# An antibody interface on a Methanobrevibacter HIRAN domain

The site on this HIRAN domain-containing protein from Methanobrevibacter poses a problem of mixed chemistry. Aromatic and aliphatic side chains lie along its strands, and the adjoining loops carry charges of both signs. A binder has to cover the nonpolar surface while finding partners for the polar groups beside it. All structures and binding effects described here are computed, with no binder made or tested.

The target sequence is: MVDFSEMFITVNGTSFFHGVKPFQIGSILKLVKDPENLHDGEAIKVLMRYAGQVGFVANSPKTVAKGAMSAGRIYDKIMNPDYAKVRFIFKDSIIAQVLSHDELEQEKSDENSDVNKI

The starting antibody Fv is: VH: EVQLVESGGGLVQPGGSLRLSCAASGFTFSNYFMNWVRQAPGKGLEWVSYILPLNLFIYYADSVKGRFTISRDNAKNSLYLQMNSLRAEDTAVYYCARVLGGIGSQYVISSFAYWGQGTLVTVSS VL: DIVMTQSPLSLPVTPGEPASISCRSSQSVLSSFGLTYLDWYLQKPGQSPQLLIYLASNRFSGVPDRFSGSGSGTDFTLKISRVEAEDVGVYYCMQDKDDYTFGQGTRLEIK

A model of the two together, with the target as the first chain:
Amino acid sequence: MVDFSEMFITVNGTSFFHGVKPFQIGSILKLVKDPENLHDGEAIKVLMRYAGQVGFVANSPKTVAKGAMSAGRIYDKIMNPDYAKVRFIFKDSIIAQVLSHDELEQEKSDENSDVNKI
Amino acid sequence: EVQLVESGGGLVQPGGSLRLSCAASGFTFSNYFMNWVRQAPGKGLEWVSYILPLNLFIYYADSVKGRFTISRDNAKNSLYLQMNSLRAEDTAVYYCARVLGGIGSQYVISSFAYWGQGTLVTVSS
Amino acid sequence: DIVMTQSPLSLPVTPGEPASISCRSSQSVLSSFGLTYLDWYLQKPGQSPQLLIYLASNRFSGVPDRFSGSGSGTDFTLKISRVEAEDVGVYYCMQDKDDYTFGQGTRLEIK
Repeated sequence: MVDFSEMFITVNGTSFFHGVKPFQIGSILKLVKDPENLHDGEAIKVLMRYAGQVGFVANSPKTVAKGAMSAGRIYDKIMNPDYAKVRFIFKDSIIAQVLSHDELEQEKSDENSDVNKI
Repeated sequence: EVQLVESGGGLVQPGGSLRLSCAASGFTFSNYFMNWVRQAPGKGLEWVSYILPLNLFIYYADSVKGRFTISRDNAKNSLYLQMNSLRAEDTAVYYCARVLGGIGSQYVISSFAYWGQGTLVTVSS
Repeated sequence: DIVMTQSPLSLPVTPGEPASISCRSSQSVLSSFGLTYLDWYLQKPGQSPQLLIYLASNRFSGVPDRFSGSGSGTDFTLKISRVEAEDVGVYYCMQDKDDYTFGQGTRLEIK
């Protein structure tokens, strides 16, 4: 059985892009560090296949779902790029899990996985 | 048939502690968010806490934060509420409740679809 | 905090007649995903609460079709088309958009 990463994140800022419509359970998200961000040196962009950027990893106590990690807490713990999968859409929150090394390798072995196409 | 059975209620002095349990059966426990809801004698309903299938996503009402700890043991099909630093206003019947929609649904429907019979906690000198 | 306000708090009814209970939220309970997080519960005397209506208008399994929910945004109504003796109890609305809060309850009694 593939071990889950314990790193969960919240996607925010979706209103500045495509809103919430692109997100479904199981959606693959590409995480790209944005160190040149004028407003947040810990900013991490969230991208999806076909849609481009769809948001950011939340980095404020007001936007991070309880139990998830802020962008600042994961910044030095992820690769650039890295990948996450949407696990819960709960109330107004889109909660995704950063894929572990084993999970990422399993996704890469599936030709149909968006990990191979973003 | 979905069944939820609370236990562990009783009389305790202010500042004391109790641990409530909820035994679940008739469904795949690990797929559902679980809740505690309480009702003071002669009063309305008050949500206390819920826990997602993972022990990472835990939420509390402001009135109990820092004093109560919710947890679950999926192998035992059991939900728990550790209540510390109890106050007179914590006196209530405590209900265990399961949400309507489990994991795997596109959206979690968090309505309280199934309830236990409740267990009474009395906090009195 | 989303405050839920019910009216009336006491509702005496004659069997066979309609009843209507109002619930207002201090903020919208509509999510960005288009779901309206408003439920109705009934607590019959001596019993645990039971779900009647979820997501504003959906009847839970086994709930008679004389119960209906309607409304949007901040204003919601539970209607009982013909009250029966078994409908006696306390009705609660609840929002589950931002944590959970219940209304104060409406006691329905046969007069």

Numbering is sequential along each chain, rather than by an antibody scheme. Binder residues are marked heavy or light, and unmarked residues belong to the target. Each round modifies the template, meaning the best design so far.

## The heavy-chain loops and the hydrophobic face

In round 1, the predicted effect of heavy Phe57Gly on binding is negative. The phenylalanine, in CDR-H2, lies against target Phe8, Lys66, Gly67, Ala68 and Ile95, whereas glycine only grazes Lys66. Heavy Leu56 gains a backbone hydrogen bond to Gly67 and contact with Phe88, but these apparently cannot make up for the lost ring.

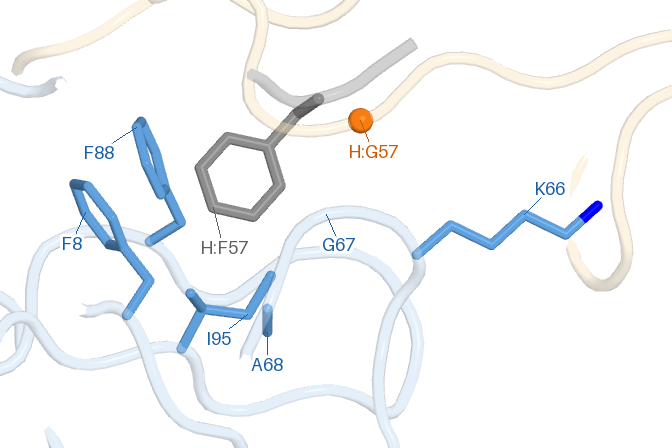
Heavy Phe57Gly near target Phe8, Lys66 and Ile95, with the old side chain gray, the new one orange and target residues blue. Here and below, any dashes link polar atoms that lie close in one sampled model; the discussion ignores those that don't recur across predictions.

Round 2 combines heavy Phe33Tyr, Tyr50Phe, Tyr59Arg and Tyr107Gln, which may render the binder far less potent than the template in the prediction. Originally, heavy Phe33 and Tyr50 rest on target Phe90, heavy Tyr59 hydrogen-bonds to the Lys66 backbone, and heavy Tyr107 covers Ile89. The variant cannot be placed reliably. Added polarity over hydrophobic residues and a positive charge near Lys66 are both plausible causes.

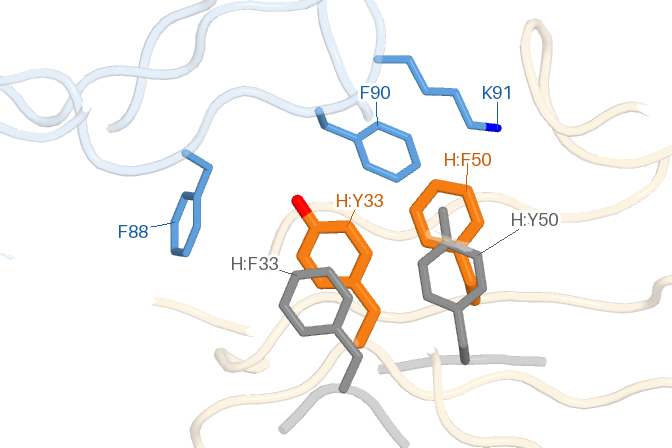
Heavy Phe33Tyr and Tyr50Phe beside target Phe88, Phe90 and Lys91.

## The light-chain loops and CDR-H3

In the presence of light Ser32His, Phe33Trp and Lys97Gln, in round 3, predicted binding appears greatly diminished. All the original residues meet target Asp92: light Ser32 through hydrogen bonds, light Lys97 through a salt bridge, and light Phe33 through packing that extends to Val20, Ile89 and Ile94. No dependable pose emerges, so crowding by the larger rings cannot be distinguished from loss of the charge.

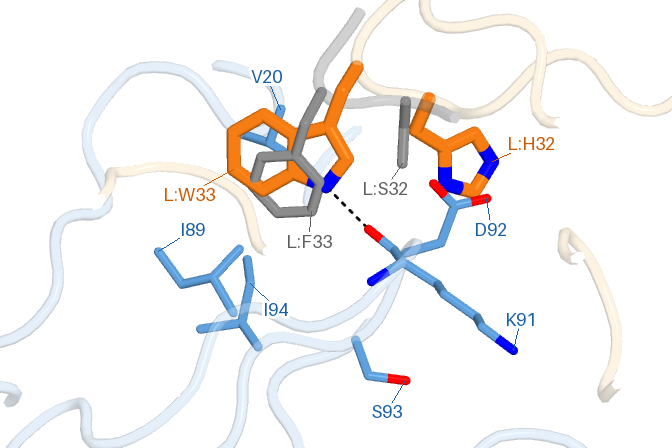
Light Phe33Trp and Ser32His near target Val20, Ile89, Asp92 and Ile94.

In the heavy Gln106Lys variant of round 4, the modelled bond with the target is about as strong as in the template, and the replacement is not kept. The CDR-H3 glutamine hydrogen-bonds to the backbone of target Phe23 and touches Gln24, while lysine merely brushes this region. Elsewhere, heavy Phe57 reaches Phe88 and light Tyr37 bonds to the Lys91 backbone. The glutamine's contacts thus seem dispensable, or readily compensated.

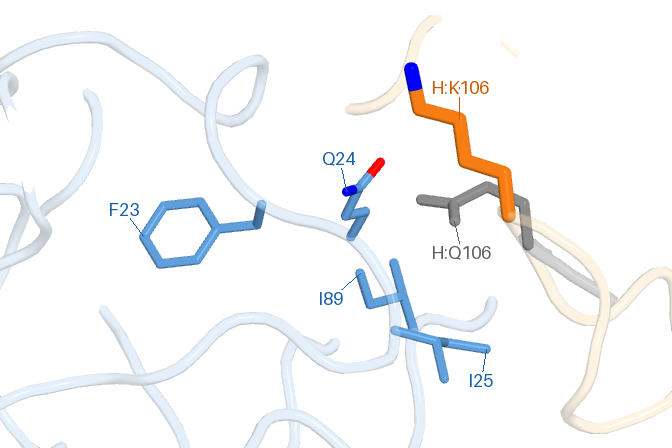
Heavy Gln106Lys beside target Phe23, Gln24, Ile25 and Ile89.

## CDR-H2 at the Lys66 loop

Following heavy Phe57Arg in round 5, the binder is predicted to bind much more weakly. The ring's contacts, from target Phe8 to Ile95, give way to an unresolved binding mode. Arginine would put a charge on largely nonpolar surface, next to the like-charged Lys66, which may explain why it fares worse than glycine.

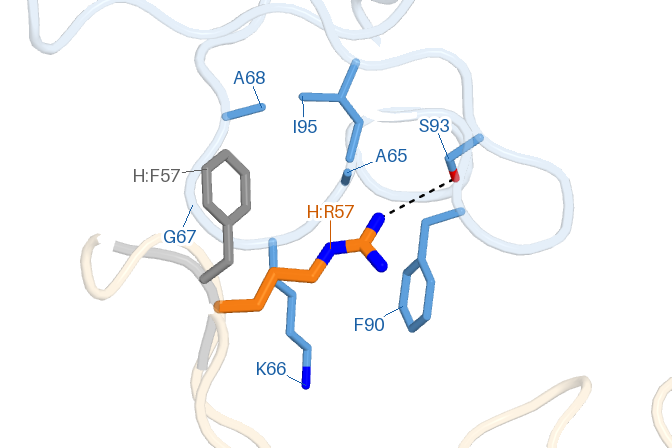
Heavy Phe57Arg near target Lys66, Gly67, Ala68 and Ile95.

In round 6, the computed effect of heavy Leu56Phe and Phe57Trp with light Ser31Arg is strongly negative. In the template, both heavy residues contact target Phe8, and light Ser31 skims Lys91 and Asp92. The variant's position is uncertain. Enlarging adjacent side chains may overfill the space by Phe8, although the arginine could also be responsible.

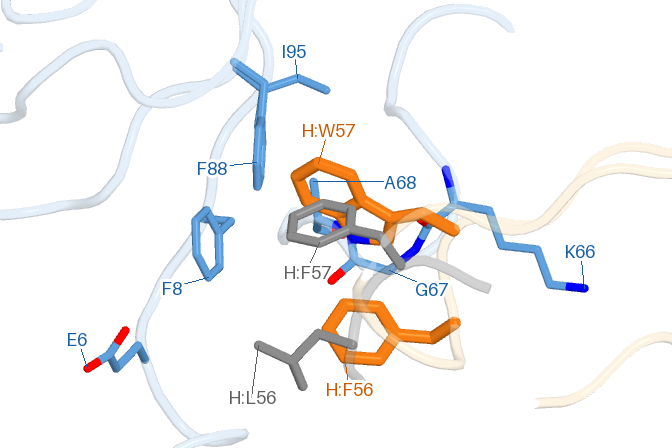
Heavy Phe57Trp and Leu56Phe near target Phe8, Lys66 and Phe88.

## Around Phe90, Lys91 and Asp92

Light Lys97Ala, in round 7, may render the binder less potent, according to the model. This CDR-L3 lysine forms a salt bridge with target Asp92, which alanine has neither the reach nor the charge to make. Although no trustworthy pose is obtained, the replacement is made alone, which suggests that the ion pair matters.

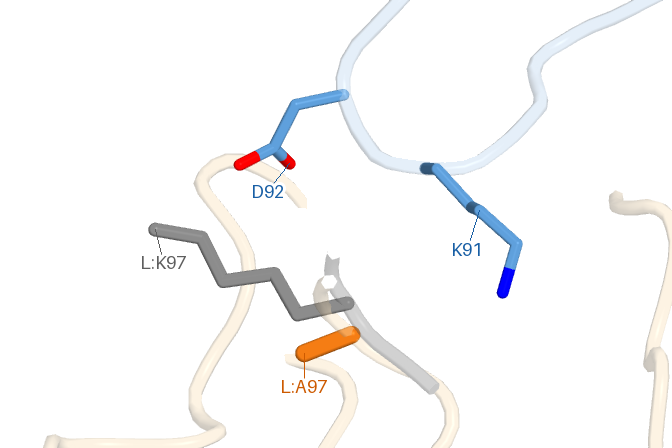
Light Lys97Ala beside target Lys91 and Asp92.

With heavy Tyr50Asp and Val108Ile and light Phe33Ser and Asp99Glu present in round 8, computed binding appears diminished. Heavy Tyr50 and Val108 normally cover target Phe90, with the valine also pairing its backbone with that of Ile89. Light Phe33 fills the patch by Val20 and Ile94, and light Asp99 makes a backbone hydrogen bond with Lys91. The new arrangement is undetermined, but exchanging aromatic rings for small polar groups probably sacrifices hydrophobic burial.

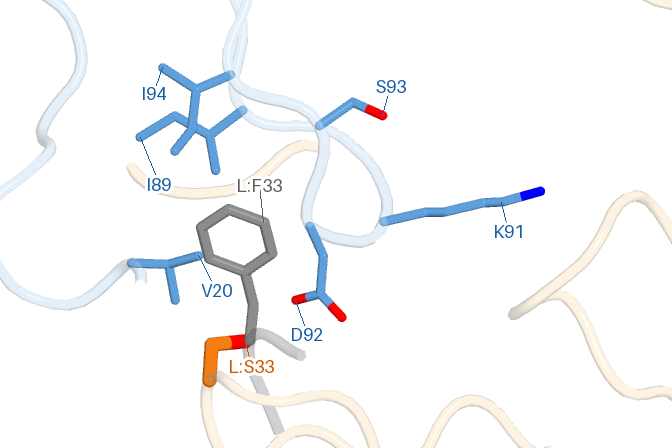
Light Phe33Ser near target Val20, Ile89, Asp92 and Ile94.

In the light Ser32Lys variant of round 9, the predicted bond is stronger than in the template. This CDR-L1 position keeps its backbone hydrogen bond to target Asp92 and trades the serine's other hydrogen bond for packing against Val20 and Asp92. The long aliphatic stem probably supplies the gain. The charge may also suit the nearby aspartate, though no salt bridge is seen. This variant becomes the template.

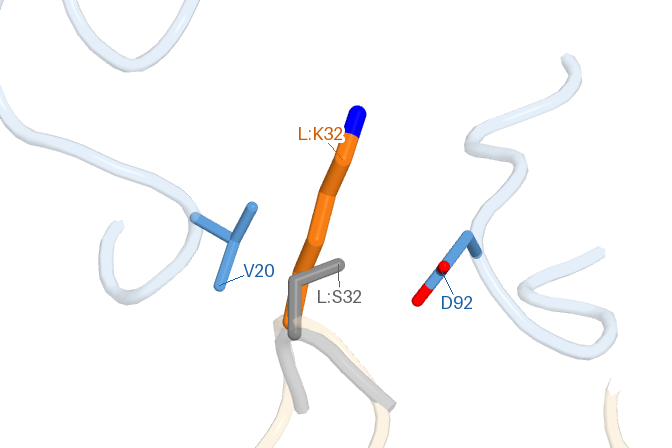
Light Ser32Lys beside target Val20 and Asp92.

Following heavy Ser105Val, Tyr107Ile and Ile109Asp and light Lys32Ser in round 10, the binder is expected to bind more weakly. The heavy replacements change little locally: position 105 still grazes target Ile25, 107 still covers Ile89, and 109 has no stable contact. Light Ser32 keeps only the backbone bond to Asp92. Heavy Ser110 gains contact with Phe90, but the light Lys97 salt bridge and the contact of heavy Phe57 with Lys66 disappear. Undoing round 9 is a likely contributor, although the new aspartate may also cost something.

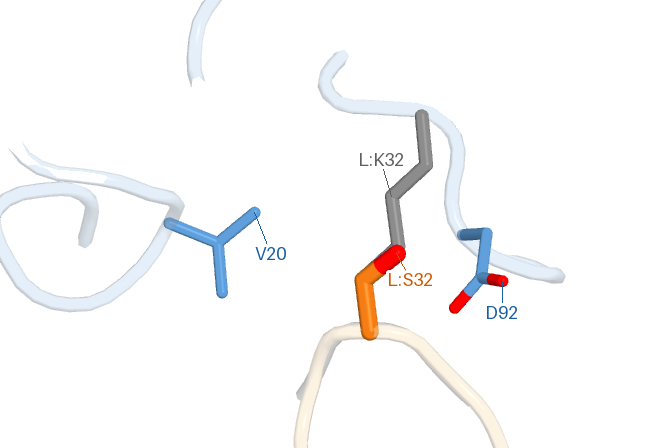
Light Lys32Ser beside target Val20 and Asp92.

## The heavy-chain loops from Phe4 to Ile89

In round 11, the predicted effect of heavy Phe57Leu, Tyr59Leu and Ser105Asp is roughly neutral, and the template stands. Heavy Leu57 preserves the ring's contacts with target Phe8, Gly67, Ala68 and Ile95. Heavy Leu59 touches Lys66 without the tyrosine's hydrogen bond, and heavy Asp105 stays marginal to Ile25. Heavy Phe33 gains contact with Phe88, while heavy Gln106 loses its bond to Phe23. Heavy position 57 therefore seems to need nonpolar bulk more than aromaticity.

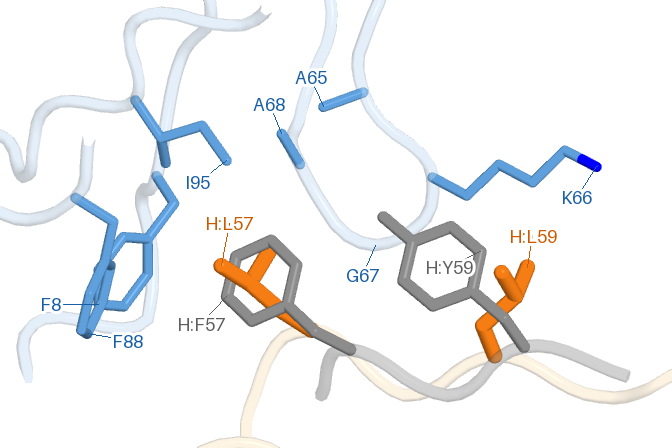
Heavy Phe57Leu and Tyr59Leu near target Phe8, Lys66 and Ile95.

Round 12 brings heavy Pro53Ser, Phe57Met and Tyr107Ile with light Lys97Arg, which may render the binder more potent in the prediction. Heavy Ser53 meets target Phe4, where proline had no steady contact. Heavy Met57 shifts its packing to Phe88 and Phe90 and forms a backbone-to-backbone hydrogen bond with Lys66. Heavy Ile107 still covers Ile89, and light Arg97 maintains the Asp92 salt bridge.

Nearby, heavy Leu56 takes over Gly67 and Ala68 and heavy Tyr50 reaches Lys91, while heavy Leu54 leaves Phe8 and heavy Gln106 loses its Phe23 bond. A flexible methionine and the removal of proline may let CDR-H2 settle more closely, but no single replacement can be credited. All four are carried forward.

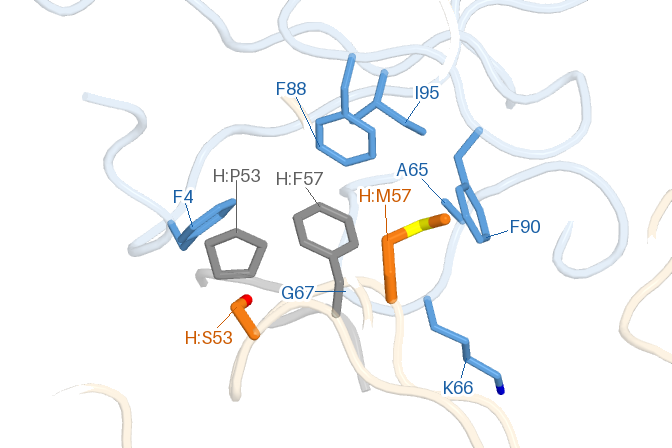
Heavy Phe57Met and Pro53Ser near target Phe4, Lys66, Phe88 and Phe90.

When round 13 introduces heavy Gln106Thr and Ile107Tyr with light Lys32Gln and Arg97Tyr, modelled binding appears diminished. Heavy Thr106 gives up target Gln24 but gains a backbone bond to Ile89, which heavy Tyr107 covers as isoleucine did. Light Gln32 and Tyr97 both hydrogen-bond to Asp92, yet the Val20 contact and the salt bridge are gone, as is the bond from light Asp99 to Lys91. Neutral hydrogen bonds may be poor substitutes for positive charge here.

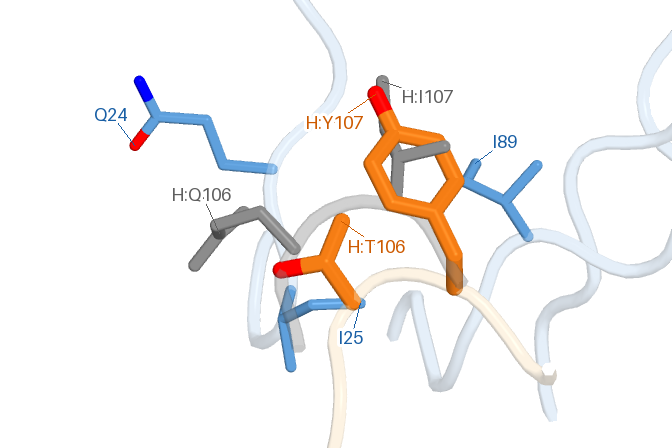
Heavy Gln106Thr and Ile107Tyr near target Gln24, Ile25 and Ile89.

In the round 14 variant, carrying heavy Leu54Pro, Tyr59Gln and Ser105Val, the computed bond is stronger than in the template. Heavy position 54 has no stable contact before or after, heavy Gln59 abandons the tyrosine's hold on target Lys66, and heavy Val105 only skims Ile25, like the serine. Heavy Tyr50 and light Tyr100 also lose contact with Lys91. The contacts do not explain the gain, though proline might stiffen CDR-H2. These replacements all enter the template.

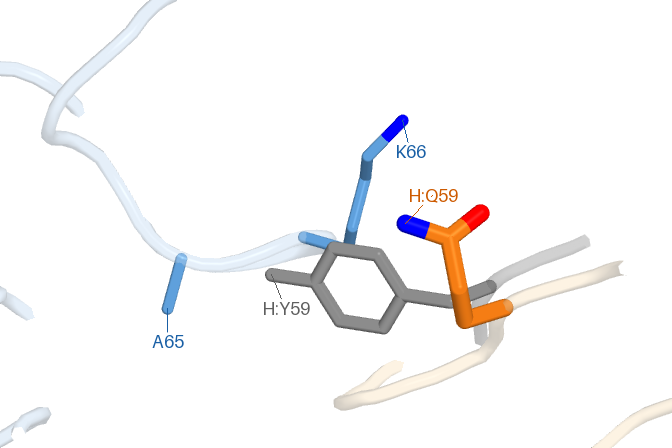
Heavy Tyr59Gln beside target Ala65 and Lys66.

## CDR-H3 beside Lys91

Following heavy Ser110His in round 15, the binder is predicted to bind more weakly. Serine scarcely reaches target Phe90 and Lys91, whereas histidine presses on both. Light Tyr100 regains contact with Lys91, but light Tyr37 loses it. The added bulk may disturb an already occupied junction between the chains.

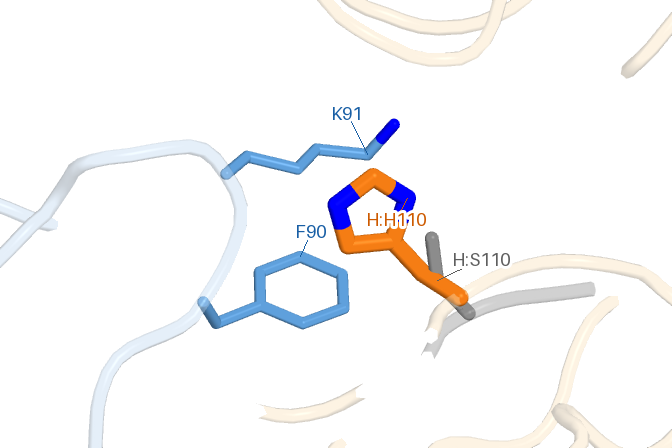
Heavy Ser110His beside target Phe90 and Lys91.

In round 16, the predicted effect of heavy Asn31Ile and Ser110Arg with light Tyr37Val and Arg97His is strongly negative. Heavy Ile31 loses the asparagine's faint contact with target Met1. Heavy Arg110 lies against Phe90 and Lys91, bringing like charges together. Light Val37 no longer reaches Lys91, and light His97 cannot sustain the Asp92 salt bridge. Light Asp99 gains a salt bridge to Lys91, but light Asp96 loses its backbone bond there and heavy Val108 leaves Phe90. The damage is probably shared among several replacements.

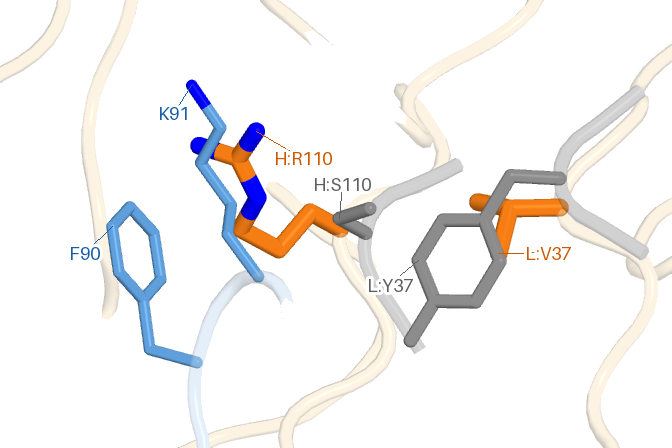
Heavy Ser110Arg and light Tyr37Val beside target Phe90 and Lys91.

## What the site favors

The best design is that of round 14, with a confidently modelled interface and much stronger predicted binding than the start. It carries heavy Pro53Ser, Leu54Pro, Phe57Met, Tyr59Gln, Ser105Val and Tyr107Ile, and light Ser32Lys and Lys97Arg.

Its sequence is: VH: EVQLVESGGGLVQPGGSLRLSCAASGFTFSNYFMNWVRQAPGKGLEWVSYILSPNLMIQYADSVKGRFTISRDNAKNSLYLQMNSLRAEDTAVYYCARVLGGIGVQIVISSFAYWGQGTLVTVSS VL: DIVMTQSPLSLPVTPGEPASISCRSSQSVLSKFGLTYLDWYLQKPGQSPQLLIYLASNRFSGVPDRFSGSGSGTDFTLKISRVEAEDVGVYYCMQDRDDYTFGQGTRLEIK

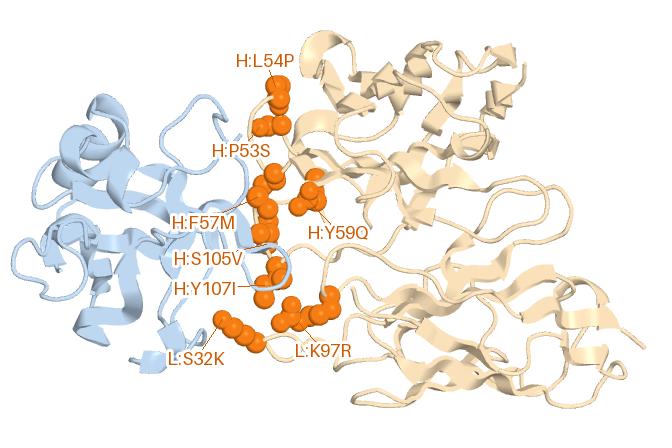
The whole final complex, with the target pale blue, the binder pale orange and side chains that differ from the start as orange spheres.

The predictions favor nonpolar cover over the target's hydrophobic face. Heavy Leu52, Leu56 and Ile103 gather around Phe4 and Phe88, heavy Phe33 and Tyr50 rest on Phe90, and light Phe33 spans Val20, Ile89 and Ile94. Heavy Val108 pairs its backbone with Ile89, which either isoleucine or tyrosine at heavy 107 can cover. Heavy 57 suits a medium-sized hydrophobic residue, with methionine in the best design.

At target Asp92, the predictions favor lysine or arginine at light 97 for the salt bridge, and lysine at light 32, which also reaches Val20. Lys91 is held by light Tyr37 and by backbone hydrogen bonds involving light Asp96 and Asp99. The hydrogen bonds from heavy 59 and 106 appear expendable. The changes to avoid are glycine or arginine at heavy 57, loss of the positive charge at light 97, and a bulky or cationic side chain at heavy 110 beside Lys91.